A minibinder for the acyltransferase YncA

The target is YncA, an L-amino acid N-acyltransferase from Halobacteria.

Target sequence, possibly one domain of the protein: MSAQRDRSDRTTTEGKRSESSGSACGGWDSGRCVGTPVCPPRCPRFLDKEGRRWTLRPAAENDLEALLEMYDAFGPADRAQGVPPIGARRQREWIELLFEEGWNVVAEAEDGRLLGHAVYTPMDVPDPELAVFVHPEYRGRGLGTELCRHVIATAAERGRERLVLHVETHNRAAITVYRRLGFVTEAREVDLRMALELNEPIATDVRRPPAARER

The starting binder has 68 residues: FKKFKKMSEEELAKLLSSSEDPHKLVRMIFRAVFNSDDDDDDDDDSDDNKKLARRLYKVLKKVQKAKR

Co-folded model of the target and the binder:
Amino acid sequence: MSAQRDRSDRTTTEGKRSESSGSACGGWDSGRCVGTPVCPPRCPRFLDKEGRRWTLRPAAENDLEALLEMYDAFGPADRAQGVPPIGARRQREWIELLFEEGWNVVAEAEDGRLLGHAVYTPMDVPDPELAVFVHPEYRGRGLGTELCRHVIATAAERGRERLVLHVETHNRAAITVYRRLGFVTEAREVDLRMALELNEPIATDVRRPPAARER
Amino acid sequence: FKKFKKMSEEELAKLLSSSEDPHKLVRMIFRAVFNSDDDDDDDDDSDDNKKLARRLYKVLKKVQKAKR
Repeated sequence: MSAQRDRSDRTTTEGKRSESSGSACGGWDSGRCVGTPVCPPRCPRFLDKEGRRWTLRPAAENDLEALLEMYDAFGPADRAQGVPPIGARRQREWIELLFEEGWNVVAEAEDGRLLGHAVYTPMDVPDPELAVFVHPEYRGRGLGTELCRHVIATAAERGRERLVLHVETHNRAAITVYRRLGFVTEAREVDLRMALELNEPIATDVRRPPAARER
Repeated sequence: FKKFKKMSEEELAKLLSSSEDPHKLVRMIFRAVFNSDDDDDDDDDSDDNKKLARRLYKVLKKVQKAKR
């Protein structure tokens, strides 16, 4: 009942892509978009608060260099618990490991730069760990929240049971985002451990096409 | 930190199984491995760090699946 992408449309919409173009993908004019049979768990098109266009999509192996450019902008204040690691060589090794062991999503700007990255790892366990990174100069636009929604959508679609994360207690902006998404604090030590059960309504809501979303 | 490179999968599994938060422990070990060494002396051994990381994820997968 929570799987809105799997409502009766998955069985009735096969093979009719061109004929159902009355509700066809409008691209960036998504006010009437009810999805298509080939859409990913969450629409990749994101308009931020200022009207800028972003494509949030699964990472591919050829995204490695663009991610290294993004992480080069991270300074000491942007690192937590040693990640991203310092230096391009270690960052490459770390990203390669994330591509191997996790499911990764990137936020692509109109000019092709990657300015956000999120991942859940390991991808084949019931309660993987979420991590989210946004280019420091592009925070405050909703990218971090939207990256989280994409991870939630795919993790739920692929049958994960929970997402777990760790966040420093002083990172109030991130904590606010996670609480708004329904994450609940489970432990308080040096860091907060927070979790989201993927049978909660938010996991279905993030998979709804743009016209069906609530606020 | 070099001690973790020499641990067997069985030893790592026992360590991770006794932890209340094995993701945090794995992250702490990664930090020690990826950020503790000088670049100068260990450039040849960067593949060993990747091997350790893969072993840790392999063991973590086993530990988390066994708890279910």

The site on YncA combines an acidic helix bearing Glu93, Leu97 and Glu101, loops around Gly82 and Pro122, and strands presenting Glu129, His166 and Arg193. The binder meets it mainly through its third and fourth helices. All structures and binding outcomes here come from prediction, not measurement. Each candidate is made from the best design so far, the incumbent, and compared with it.

Candidate 1 carries N35W, D39S and Y57L, and is predicted to bind more weakly. In the incumbent, Asn35 hydrogen-bonds to the backbone of target Gly82 and Ile86, while Tyr57 lies against target Leu97 and Pro122. Either replacement could spoil the fit, but the candidate cannot be placed reliably.

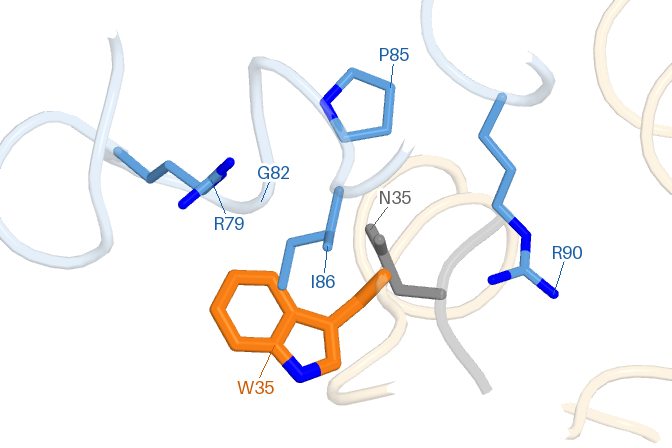
N35W near target Gly82 and Ile86, with the old side chain gray, the new one orange and target residues blue. Only one of the repeated predictions is pictured each time, with dashes for its possible hydrogen bonds; only those that persist from model to model count as bonds in the text.

Candidate 2 combines R31Q, D37M, Y57F and R68S, and computed binding stays about level. Binder Phe57 keeps the tyrosine's packing partners, suggesting that the hydroxyl is dispensable. The binder gains a hydrogen bond to the backbone of target Gln81, but loses one to Arg90 and its salt bridge to Glu161. The incumbent stays.

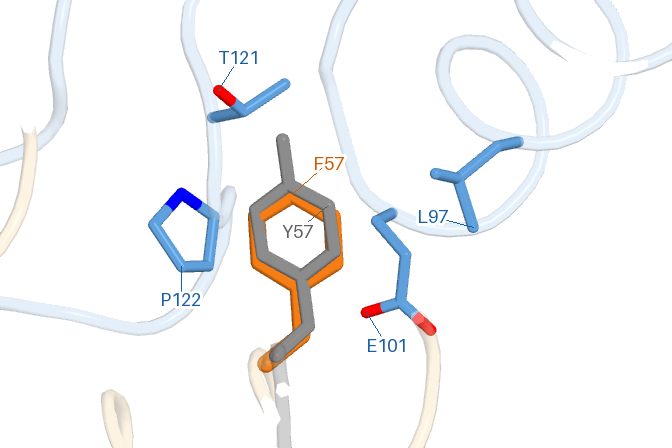
Y57F among target Leu97, Glu101, Thr121 and Pro122.

With D21R, D39S and K50R, candidate 3 is far inferior by the score and has no dependable pose. Asp21, in a binder loop, ordinarily hydrogen-bonds to target His166 and pairs with Arg193. Reversing its charge plausibly turns attraction into repulsion, although the other mutations may contribute.

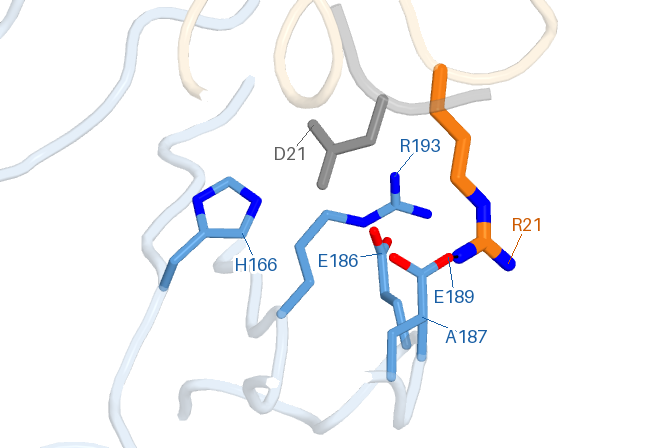
D21R near target His166 and Arg193.

Candidate 4 introduces K24Y, F34Q, N35E and D37Q, and predicted affinity decreases sharply. The mutations remove the charge that pairs with target Glu189, the ring resting on Glu93 and the amide bonding to the Gly82 loop. With no trustworthy pose, their effects cannot be separated.

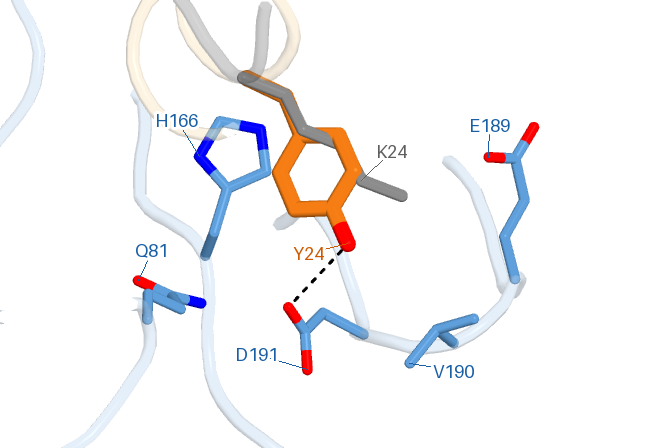
K24Y near target His166 and Glu189.

F30L, D39A and S46T leave candidate 5 roughly equal by the score, and are not kept. Binder Leu30 only grazes target Leu97, while Thr46 rests against target Glu93 where serine made a hydrogen bond. Neither original contact appears essential here.

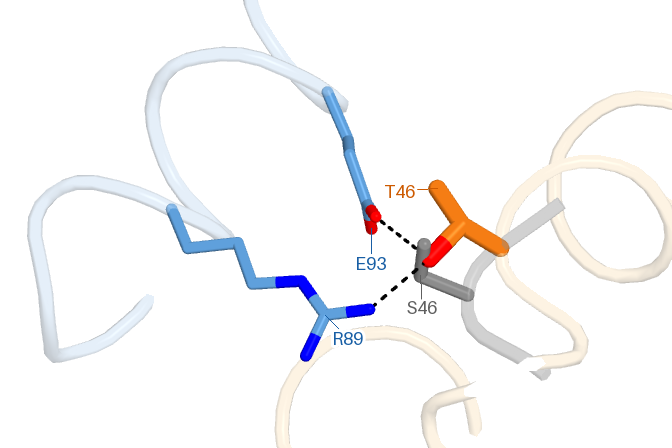
S46T beside target Arg89 and Glu93.

Candidate 6, with K61R alone, is predicted to bind more tightly. Lys61, in the binder's fourth helix, forms a salt bridge with target Glu101; arginine keeps it and also pairs with Asp124. Its broad guanidinium group probably spans the neighboring carboxylates better than a single amino group can. This becomes the incumbent.

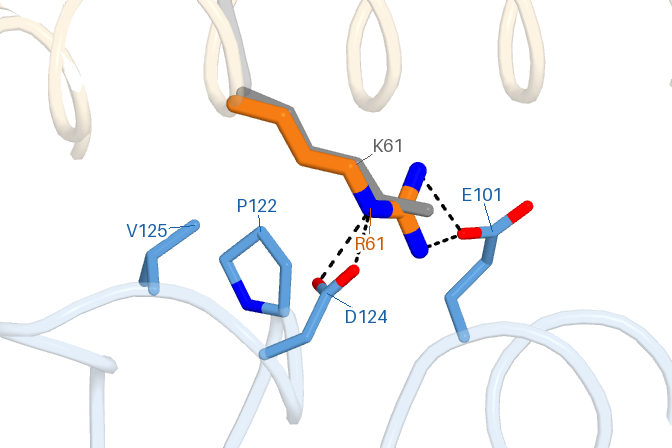
K61R with target Glu101 and Asp124.

In candidate 7, with K24H, R27K and F34L, computed binding goes down. Binder His24 lacks the salt bridge to target Glu189. Lys27 still pairs with target Glu129 but loses the hydrogen bond to His166, and binder residue 34 loses its backbone hydrogen bond to target Arg90. The cost may be shared among these third-helix changes.

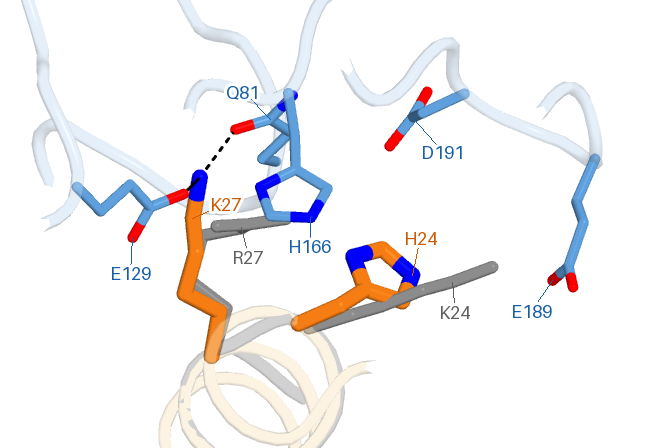
R27K and K24H near target Glu129, His166 and Glu189.

Candidate 8 carries H23K, K24Y and Q64R, and is predicted to bind much more weakly. The incumbent's His23 and Gln64 both hydrogen-bond to the backbone of target Asp127. Longer, charged replacements may fit that loop poorly, though no reliable placement is available to confirm this.

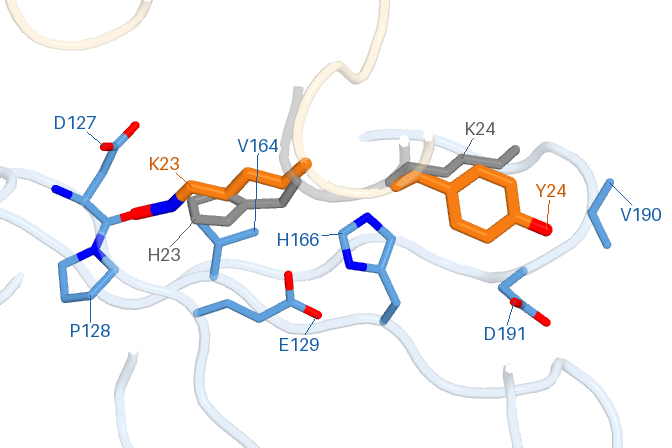
H23K and K24Y near target Asp127, Glu129 and His166.

For candidate 9, bearing E9D, D47R and V59A, predicted affinity increases, and all three are carried forward. None of these positions touches the target steadily, before or after. Binder Gln64 gains packing with target Pro126 and binder Lys50 loses it with target Glu93, but the contacts do not explain the gain.

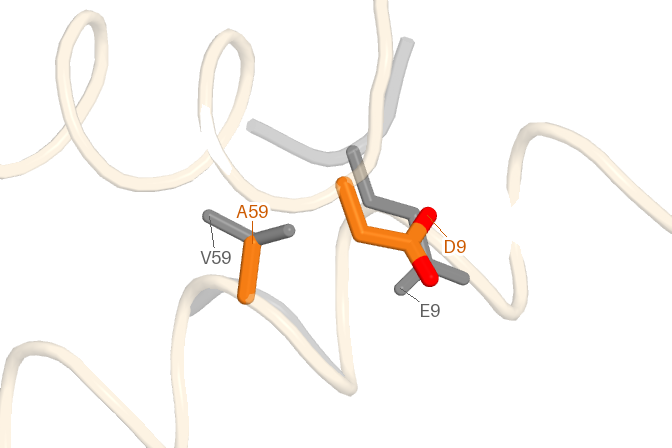
E9D and V59A, with no target residue close enough to draw.

Candidate 10 brings D21F, R31E and Q64V, and computed binding goes down steeply, leaving the pose uncertain. The binder again gives up the carboxylate facing target Arg193, while valine has no side-chain group to hydrogen-bond with target Asp127. Its new Glu31 also adds negative charge toward an already acidic site. Any of these could matter.

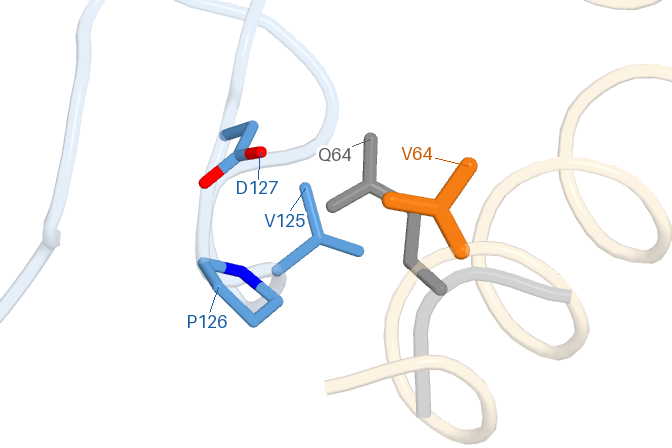
Q64V, laid onto the earlier design's pose, beside target Val125, Pro126 and Asp127.

The single mutation K65R leaves predicted affinity essentially unchanged in candidate 11. Binder Lys65 has no steady partner, and arginine merely brushes target Asp124, apparently too little to help. Lysine stays.

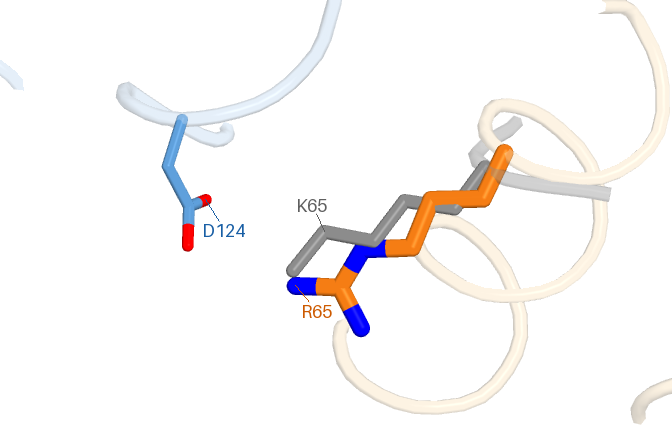
K65R near target Asp124.

Candidate 12, with R31S, A53F, Y57F and R68S, is superior by the score and becomes the incumbent. Binder Phe53 offers target Leu97 a larger nonpolar surface than alanine does. Binder Phe57 and Phe30 both leave that leucine, the latter now meeting target Val83, Pro85 and Trp94. This repacking may outweigh the contacts surrendered by the two arginines, although no mutation is isolated.

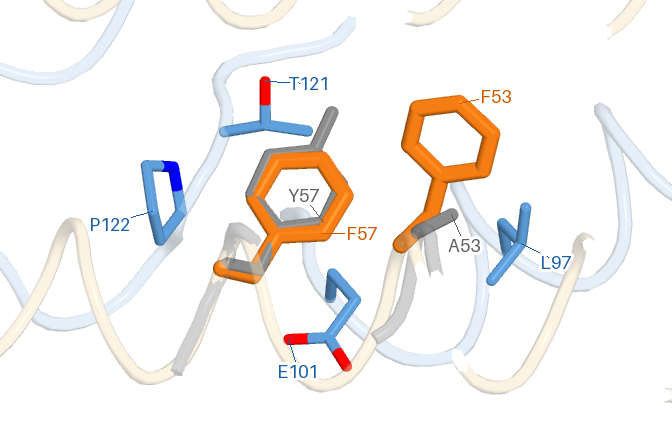
Y57F and A53F with target Leu97, Glu101 and Pro122.

Candidate 13 has only F34L and is predicted to bind more weakly. Binder Leu34 keeps the backbone hydrogen bond to target Arg90 but lies against Pro85 instead of Glu93, while binder Phe30 shifts from target Pro85 to Leu97. The penalty may reflect how leucine fits among these particular neighbors.

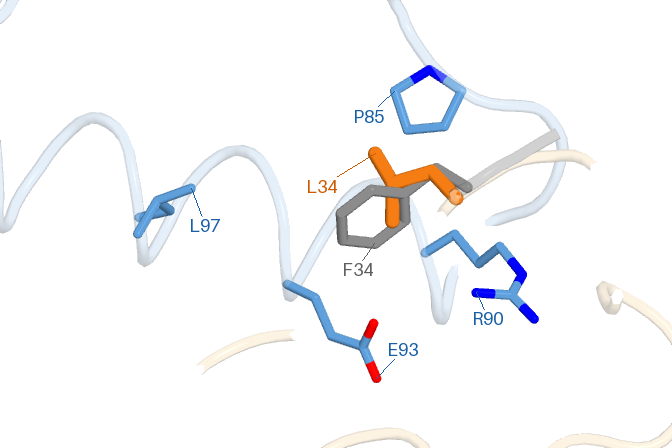
F34L among target Pro85, Arg90 and Glu93.

With E10A, F30V and Q64M, computed binding goes up, and candidate 14 takes over. The smaller binder Val30 sits on target Leu97, and binder Phe34 now reaches target Trp94. Met64 gives up glutamine's hydrogen bond but keeps a flexible nonpolar chain against target Val125 and Asp127. Better packing is a plausible cause, though binder Ala10, away from the interface, could also contribute.

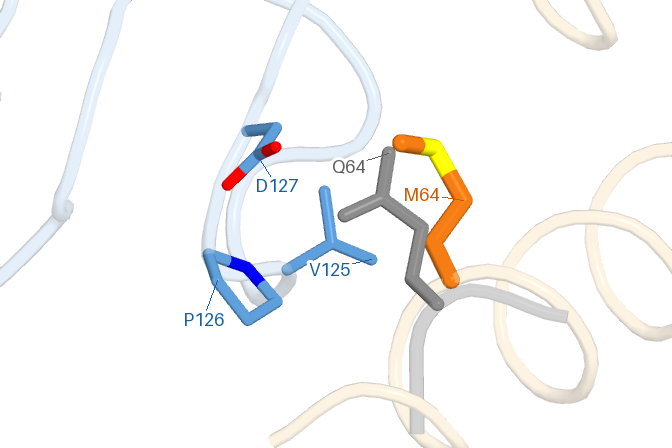
Q64M beside target Val125, Pro126 and Asp127.

Candidate 15 combines D21V, D41N, F53Y and L60V, and its predicted affinity decreases greatly. No convincing pose emerges. Binder Val21 cannot reproduce aspartate's polar bonds to target His166 and Arg193, and the fourth-helix mutations may also disturb packing against target Leu97 and Pro122.

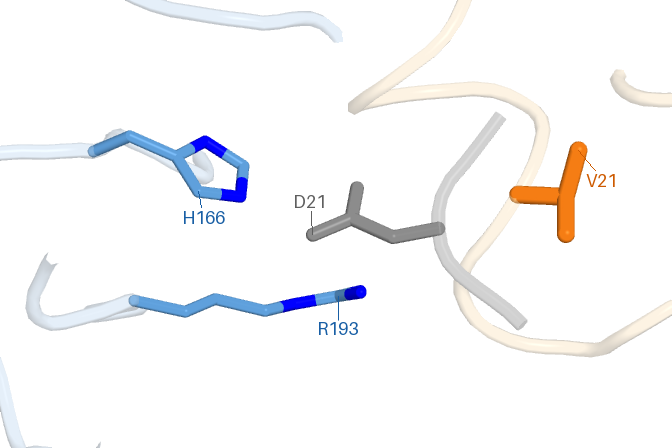
D21V facing target His166 and Arg193.

Candidate 16, carrying K24N, is predicted to bind about as tightly as the incumbent and is set aside. Binder Asn24 still contacts target His166 but has no salt bridge to Glu189, which suggests that this ion pair contributes little.

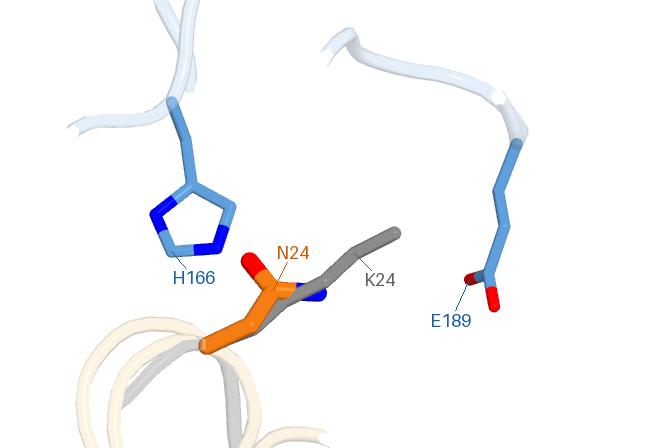
K24N with target His166 and Glu189.

R27K, D41V, K65L and S68Y make candidate 17, whose computed binding hardly moves. Binder Lys27 again keeps target Glu129 and loses His166. Leu65 forfeits a salt bridge that the incumbent now makes to target Asp124, while Val41 gains a backbone hydrogen bond to target Arg89 and Tyr68 reaches target Glu161. Gains and losses may cancel, and the incumbent remains.

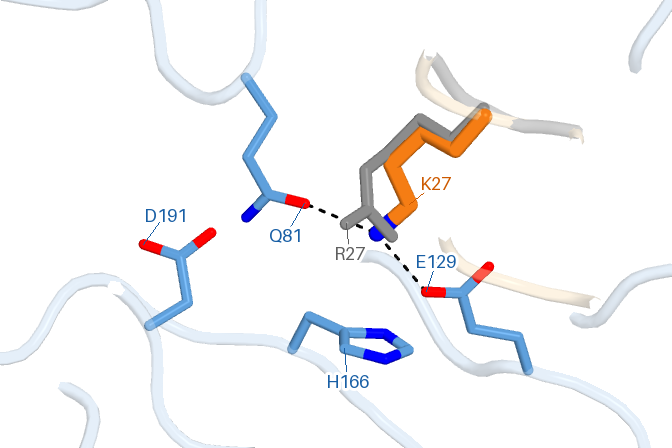
R27K near target Gln81, Glu129 and His166.

Candidate 18 carries A13L, S31L and F34L, is predicted to bind more tightly, and is adopted. Binder Leu31 settles against target Gly82 and Val83, on a loop that serine scarcely reaches. Leu34 retains the backbone bond to target Arg90 and packing with Glu93 and Trp94, while binder Leu13 has no steady target contact. Since F34L alone is unfavorable in candidate 13, either its new neighbors suit it better or the other mutations outweigh its cost.

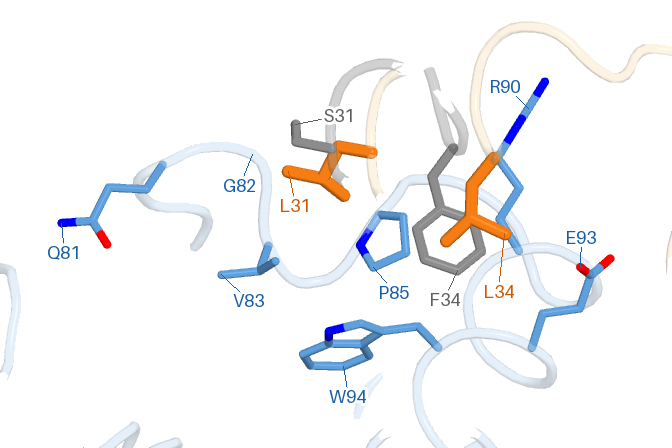
F34L and S31L with target Gly82, Val83, Glu93 and Trp94.

Candidate 18 is the best design overall, with predicted affinity far above that of the start. It accumulates E9D, E10A, A13L, F30V, R31L, F34L, D47R, A53F, Y57F, V59A, K61R, Q64M and R68S.

Final sequence: FKKFKKMSDAELLKLLSSSEDPHKLVRMIVLAVLNSDDDDDDDDDSRDNKKLFRRLFKALRKVMKAKS

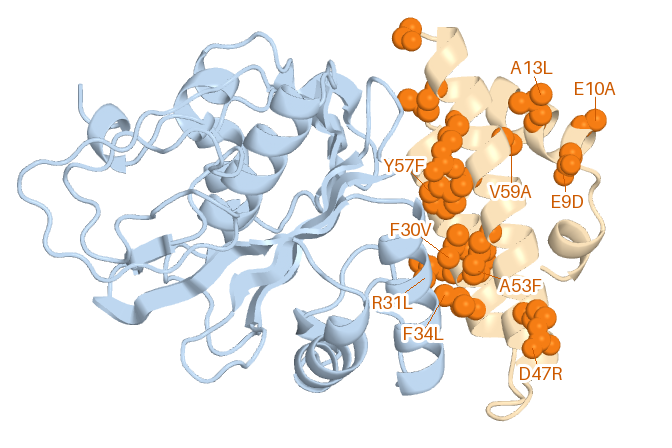
The final complex, with the target pale blue, the binder pale orange and side chains that differ from the start as orange spheres.

The predictions favor a nonpolar center bordered by matched charges. Binder Val30, Phe53 and Phe57 cover target Leu97, binder Leu31 and Leu34 meet target Val83 and Trp94, and binder Leu60 and Met64 follow the target loop through Pro122 and Val125. Most of these arrive in groups, so the support is for the combination. The clearest individual preference is arginine at binder position 61, between target Glu101 and Asp124. The favored designs also retain Asp21 for target His166 and Arg193, His23 and Arg27 beside target Glu129, and Lys50 and Arg54 opposite target Glu96 and Glu100.

The main thing to avoid is replacing binder Asp21: every candidate that does so has much weaker predicted binding, though always alongside other mutations. Combinations that replace binder His23 or Asn35, or put tyrosine at position 24, are also disfavored, and leucine at 34 should be judged together with its neighbors. The salt bridges from binder positions 24 and 68 appear expendable.